Q: The target is an ADF-H domain-containing protein from Pichiaceae, with this sequence: MEAQIYNIDSNTYEIKFEESEYPIDSINSLIEELPDNSPRFIILSYPFESKDGRKVNPLIFIYWRPSTSKQDNKMLFAGCLDLFKDQVSASKFIEIVDEEEFEDLVDQIMQ

The starting design is a 65-residue minibinder: SNELLDQIIEALRNGDFDRAVELLRQYKDQVENKMQVQAIIRQVEKYPDNPETIDKIIEVLEALQ

In silico complex, binder last:
């Protein structure tokens, strides 16, 4: 799997790829890169074998929106969400508001 | 030297947010970074009564000139 995290620059209102020190190649490493109190857009490539034996690699849009985020940040990300979703054209959209919801993520991807 | 940006900034300073959004939509059609302009439009539409947001938008637009 591979994940890319995007932030919004509050000074320019530009959506920017957020570089990580280490590759994000697992769900645990993705959780470790996410801020506790600020939203992010996440583009996840998650290859798996479906129950019928087909190899698939869906592109998943994850909206990380922790409940502890400041209102200004929530507003900024909410304003950009639909345009960024349309630009990415992911096969699934999943909103996550706390780390515990990542426990269900793989099941949601495979549905 | 962008007259459209000047008009947008003037509309925002005057509190004419409907006009500012209309002009911002025209500006979006002229630029490469359409997502940046759309983010600005959404902030004006959702938070016209927040002067800190409006002042920040004016600063962003001035930097684009």
């Amino acid at each position: 799997m591979e994940a890319q995290i995007y932030n919004i620059d509050s000074n320019t209102y530009e959506i920017k790829f957020e570089e990580s020190e280490y590759p994000i190649d697992s769900i645990n490493s993705l959780i470790e890169e996410l801020p506790d109190n600020s939203p992010r857009f996440i583009i996840l490539s998650y290859p798996f074998e479906s129950k019928d034996g087909r190899k698939v690699n869906p592109l998943i849009f994850i909206y990380w929106r922790p409940s502890t985020s400041k209102q200004d940040n929530k507003m900024l990300f909410a304003g950009c969400l639909d345009l960024f979703k349309d630009q990415v054209s992911a096969s699934k959209f999943i909103e996550i508001v706390d780390e515990e919801e990542f426990e269900d993520l793989v099941d949601q991807i495979m549905q | 030297s962008n007259e459209l940006l000047d008009q947008i900034i003037e509309a925002l300073r005057n509190g004419d947010f409907d006009r500012a959004v209309e002009l911002l939509r025209q500006y979006k059609d002229q630029v490469e970074n359409k997502m940046q302009v759309q983010a600005i439009i959404r902030q004006v539409e959702k938070y016209p009564d927040n002067p800190e947001t409006i002042d920040k938008i004016i600063e962003v637009l001035e930097a684009l000139q």

How does it sit on the target?

A: All structures and outcomes here are computed predictions, not laboratory measurements. The binder uses its third and fourth helices and nearby loops. From helix 3, M35, Q38, R42 and Q43 meet a helical stretch of the target that includes M75, L76, G79, L83 and Q87, and the binder's loop residue Y47 rests against M75. Binder I40, Q43 and I57 gather around Y13 on a target strand, and V60 lies against target T12. Hydrogen bonds join binder N33 to target E14, Q36 to the T12 backbone, Q43 to the M75 backbone and K56 to N11.

Q: What does Q43L+T53I do in the first round?

A: Predicted affinity increases, and this becomes the incumbent. On helix 3, L43 gives up the glutamine's hydrogen bond but keeps target Y13 and L76 and adds G79. On helix 4, T53 only grazes target Y13, whereas I53 settles against M75. Binder I40 eases away from Y13. More nonpolar contact plausibly outweighs the lost bond, though neither edit can be credited alone.

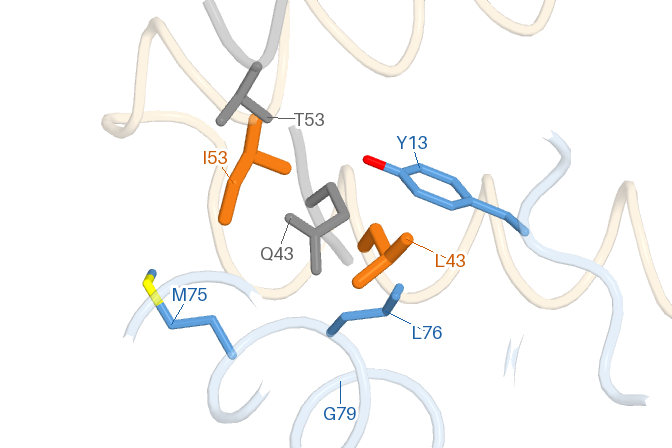
Q43L+T53I is shown beside target Y13, M75, L76 and G79, with old side chains gray, new ones orange and target residues blue. Only one of the repeated predictions is pictured each time, with dashes for its possible hydrogen bonds; the text goes by what most predictions agree on, which may be fewer bonds.

Q: What about K56Y+I57L, both on helix 4?

A: It comes out far behind in the prediction. In the incumbent, K56 hydrogen-bonds to target N11 and leans on Y13, which I57 just brushes. The variant cannot be placed reliably, so its contacts are unknown. Losing the lysine's bond or reshaping the surface near Y13 could be responsible.

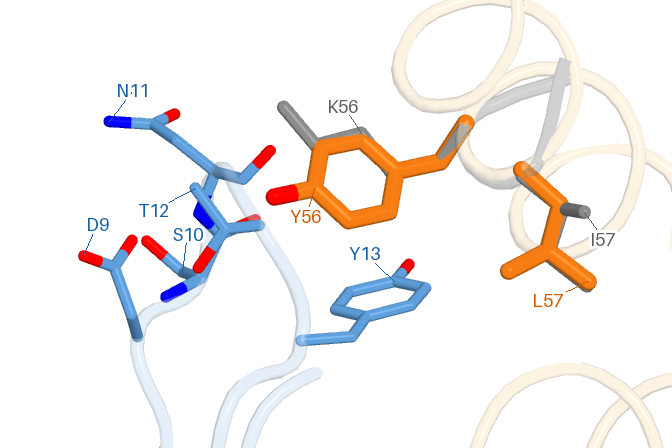
K56Y+I57L is laid onto the earlier design's pose, near target N11, T12 and Y13.

Q: And I53L+V60Q, on the same helix?

A: Predicted affinity is much lower. The pair changes the branching of the side chain against target M75 and puts a polar amide where valine covers T12 and Y13. Either could spoil a close fit, but there is no dependable model of the bound variant to show how.

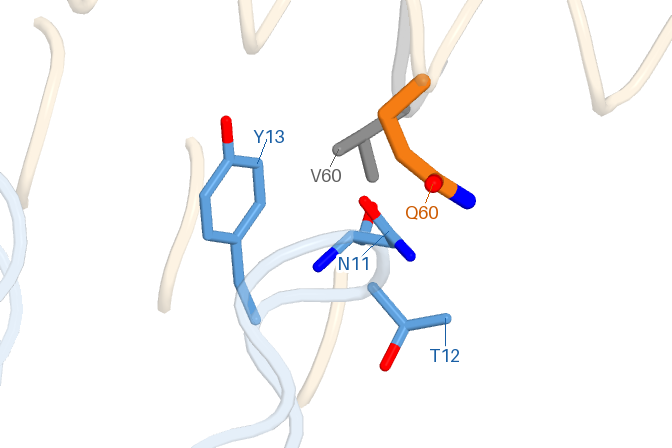
V60Q is shown with target N11, T12 and Y13.

Q: How does I40A+I57V fare?

A: It is expected to hurt badly. I40 on helix 3 and I57 on helix 4 only skim target Y13 in the incumbent, and the variant's placement is uncertain, so contacts explain little. Both edits remove hydrophobic bulk, which may be needed to hold the binder's helices together.

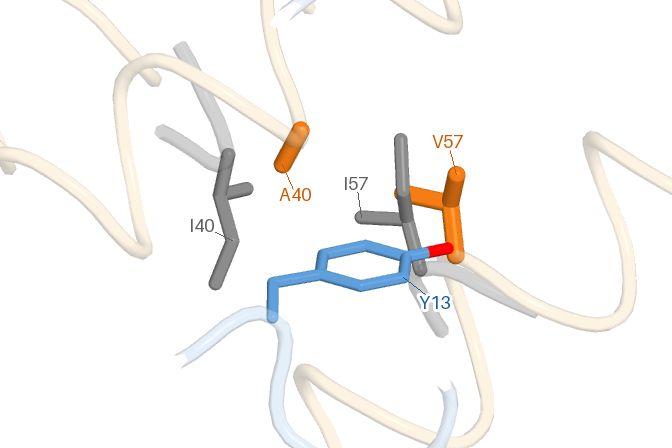
I40A+I57V is shown with target Y13.

Q: What happens with Y47A?

A: Predicted affinity decreases sharply. From the loop after helix 3, the tyrosine lies against target M75 and hydrogen-bonds to its backbone. Alanine has neither the ring nor the hydroxyl, and no trustworthy binding arrangement emerges, suggesting that Y47 anchors this end of the interface.

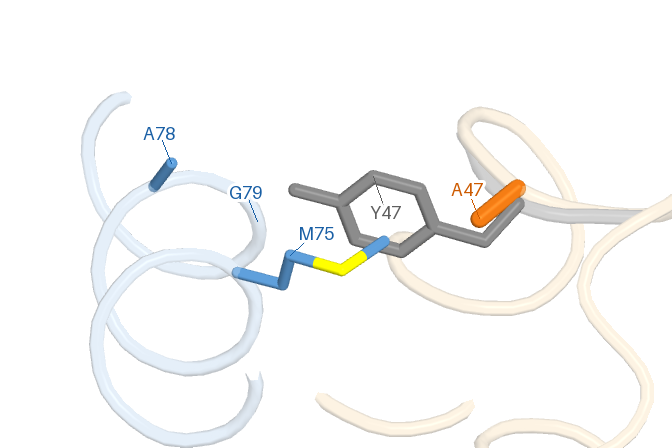
Y47A is laid onto the earlier design's pose, beside target M75, A78 and G79.

Q: What does Q38M do on helix 3?

A: It comes out far ahead in the prediction and joins the incumbent. Both glutamine and methionine contact target L83, but methionine offers a flexible, nonpolar chain, which probably suits leucine better than an amide does. Elsewhere, binder K46 gains contact with target A78.

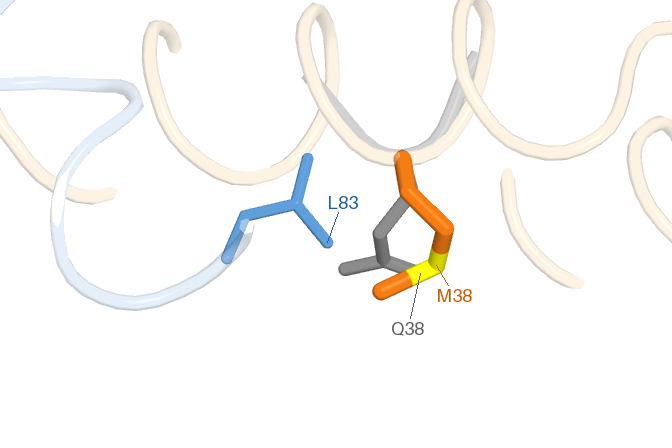
Q38M is shown with target L83.

Q: And V60Q by itself?

A: Predicted affinity is far lower. Valine touches target T12 and Y13, while glutamine keeps only T12. Binder I40 regains contact with Y13 without rescuing the design. A compact nonpolar group seems to suit the spot beside that ring. This edit might account for the loss with I53L+V60Q, though the effect of I53L remains unknown.

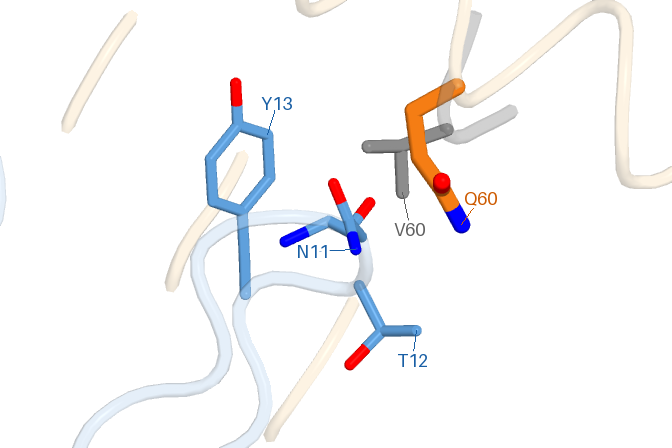
V60Q is shown beside target N11, T12 and Y13.

Q: How does the round with Q36F go?

A: The variant falls far behind in the prediction. Q36, early in helix 3, hydrogen-bonds to the target's T12 backbone and lies along E14. Phenylalanine cannot make that bond, and its rigid ring may crowd the strand, although the modelled complex is too uncertain to confirm this.

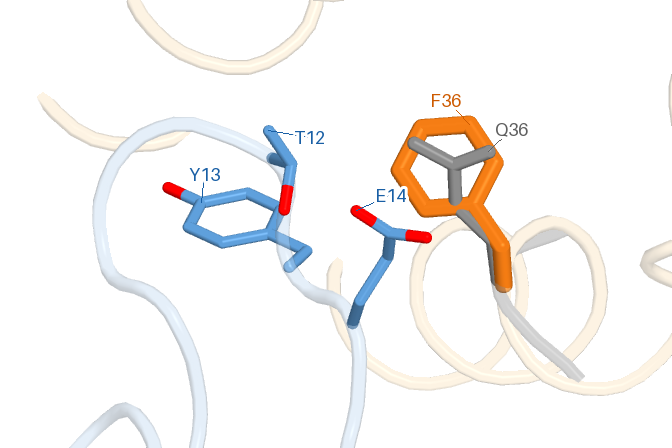
Q36F is laid onto the earlier design's pose, next to target T12, Y13 and E14.

Q: What about A39V, a turn further along?

A: Predicted affinity is higher, and the edit is carried forward. Alanine scarcely reaches target Y13, C80 and L83, whereas valine nestles against Y13, I15 and C80. It apparently fills a hydrophobic gap between the target's strand and helix. Other contacts shift too: binder K46 trades target A78 for a salt bridge with D82, Y47 gains target G79, and K56 loses its hydrogen bond to target N11.

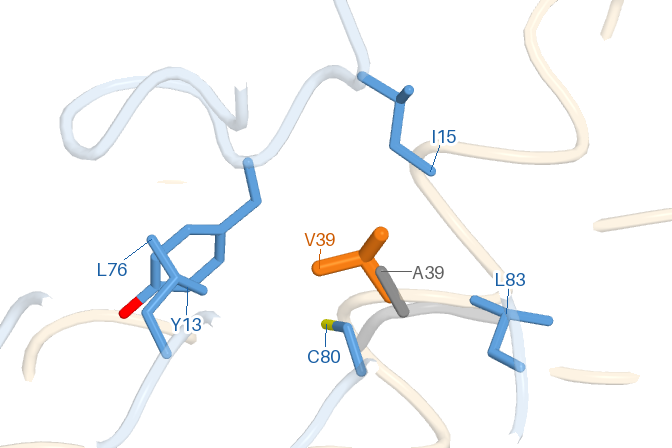
A39V is shown with target Y13, I15, L76, C80 and L83.

Q: What comes of L43Y+V60H?

A: Predicted affinity decreases steeply. The new rings keep the old partners, target Y13 and L76 for position 43 and T12 and Y13 for position 60, but binder K56 loses contact with N11 and Y13. Added bulk may unsettle helix 4 against the target. This round cannot separate the two edits.

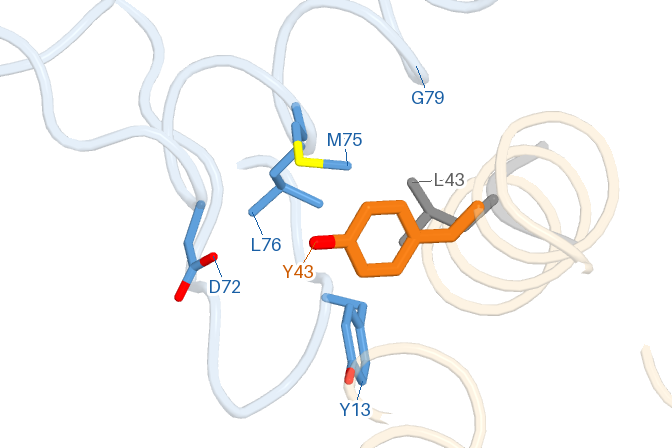
L43Y is shown with target Y13, D72, M75, L76 and G79.

Q: And L43Y+K46R, both on helix 3?

A: Predicted affinity is about the same, so the incumbent stays. Y43 keeps target Y13 and L76, adds G79 and hydrogen-bonds to the L76 backbone. R46 preserves the lysine's G79 contact and D82 salt bridge and adds a bond to the G79 backbone. Meanwhile, binder V60 loses target Y13, and the extra bonds bring no net gain. Tyrosine being tolerated here points toward V60H as the previous round's problem, unless R46 is masking a cost.

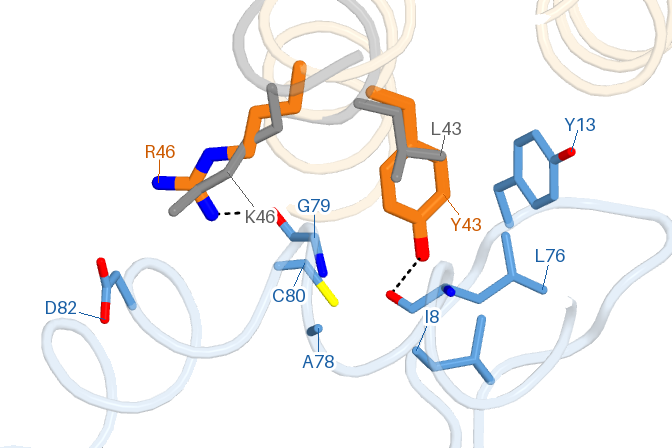
L43Y+K46R is shown with target residues including Y13, L76, G79 and D82.

Q: What does Q36M do?

A: It is expected to hurt. Methionine keeps target E14 and adds Y13, but gives up the bond to the T12 backbone. Binder K56 also switches from resting against target N11 to hydrogen-bonding with it. The likely lesson is that nonpolar contact does not replace the glutamine's bond to a polar backbone group.

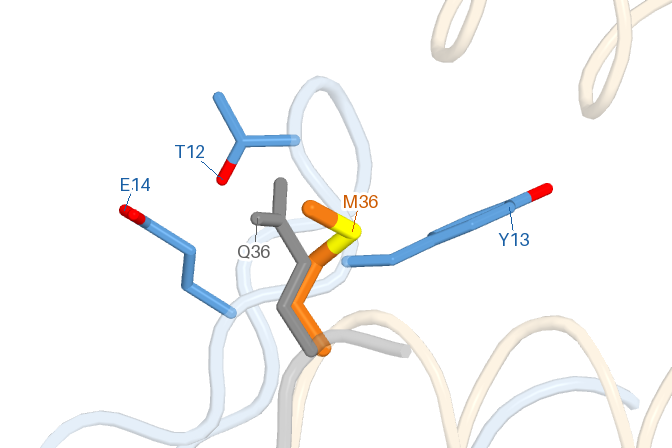
Q36M is shown with target T12, Y13 and E14.

Q: How about N33L, in the loop before helix 3?

A: Predicted affinity is much lower. Asparagine hydrogen-bonds to target E14, while leucine makes only glancing contact. Its size is similar, but it has no side-chain donor to offer a carboxylate, which probably explains the loss.

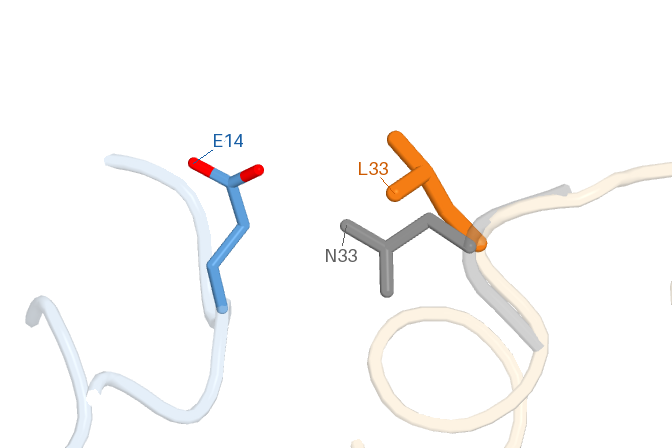
N33L is shown with target E14.

Q: What is the result of Q36S?

A: It comes out far behind in the prediction. Serine is polar but apparently too short: the bond to target T12 disappears, and it hardly reaches T12, Y13 or E14. Binder K46 swaps its D82 salt bridge for a bond to the target's A78 backbone, and K56 exchanges its close fit against target N11 and Y13 for a hydrogen bond to N11.

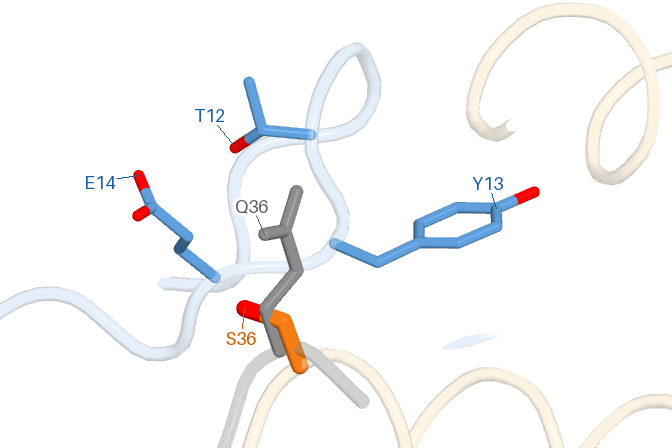
Q36S is shown with target T12, Y13 and E14.

Q: And Q36S+K56S?

A: Predicted affinity decreases greatly against the incumbent. Here S36 touches target E14 and bonds to the backbone of Y13 instead of T12. On helix 4, S56 loses the lysine's contact with target N11 and only grazes Y13. The substitute bond does not rescue the pair, and since Q36S alone is so costly, the share due to K56S is unclear.

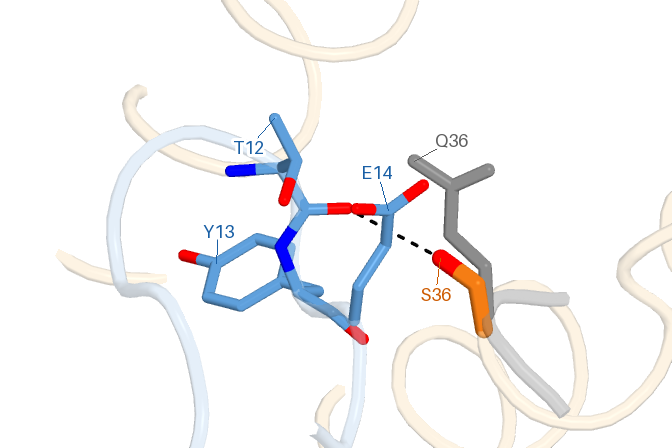
Q36S is shown beside target T12, Y13 and E14.

Q: What about N50M, in the loop between helices 3 and 4?

A: Predicted affinity is essentially unchanged, and the edit is not kept. Asparagine just brushes target M75, while methionine sits against it. Binder Y47 and I53 already contact M75, so perhaps there is little left to gain.

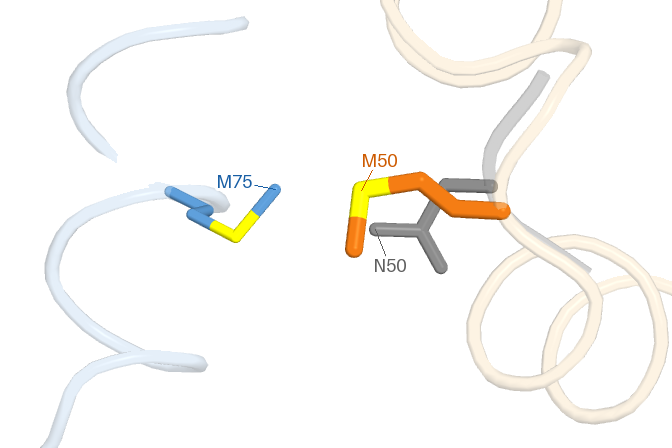
N50M is shown with target M75.

Q: Which design is best overall?

A: The incumbent carrying Q38M+A39V+Q43L+T53I, with far higher predicted affinity than the start and a confidently modelled interface. Its sequence is: SNELLDQIIEALRNGDFDRAVELLRQYKDQVENKMQVMVIIRLVEKYPDNPEIIDKIIEVLEALQ

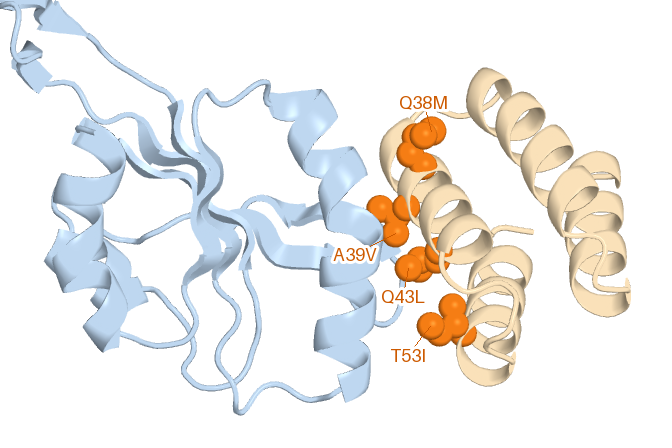
The whole final complex is shown with the target pale blue, the binder pale orange and the side chains that differ from the start as orange spheres.

Q: What does this target want from a binder?

A: The predictions favor a nonpolar center with polar anchors around it. In the center, binder M35 and M38 cover target L83, V39 fits against Y13, I15 and C80, L43 spans Y13 and L76, and I53 meets M75. M38 and V39 each have support from a single edit, while L43 and I53 have it only as a pair.

Around them, the predictions favor binder N33 as a hydrogen-bond donor to target E14, the long amide of Q36 reaching the T12 backbone, the ring and hydrogen bond of Y47 at M75, and compact, nonpolar V60 beside T12 and Y13. Lysine or arginine at binder position 46 can pair with target D82.

They disfavor making 33 or 36 hydrophobic, shortening 36 or 47, and putting glutamine, or possibly histidine, at 60. Paired edits also counsel caution about trimming I40 and I57 or replacing K56. Extra contacts alone are not enough: the predicted gains come where nonpolar side chains meet nonpolar target surface and the anchors at 33, 36 and 47 stay in place.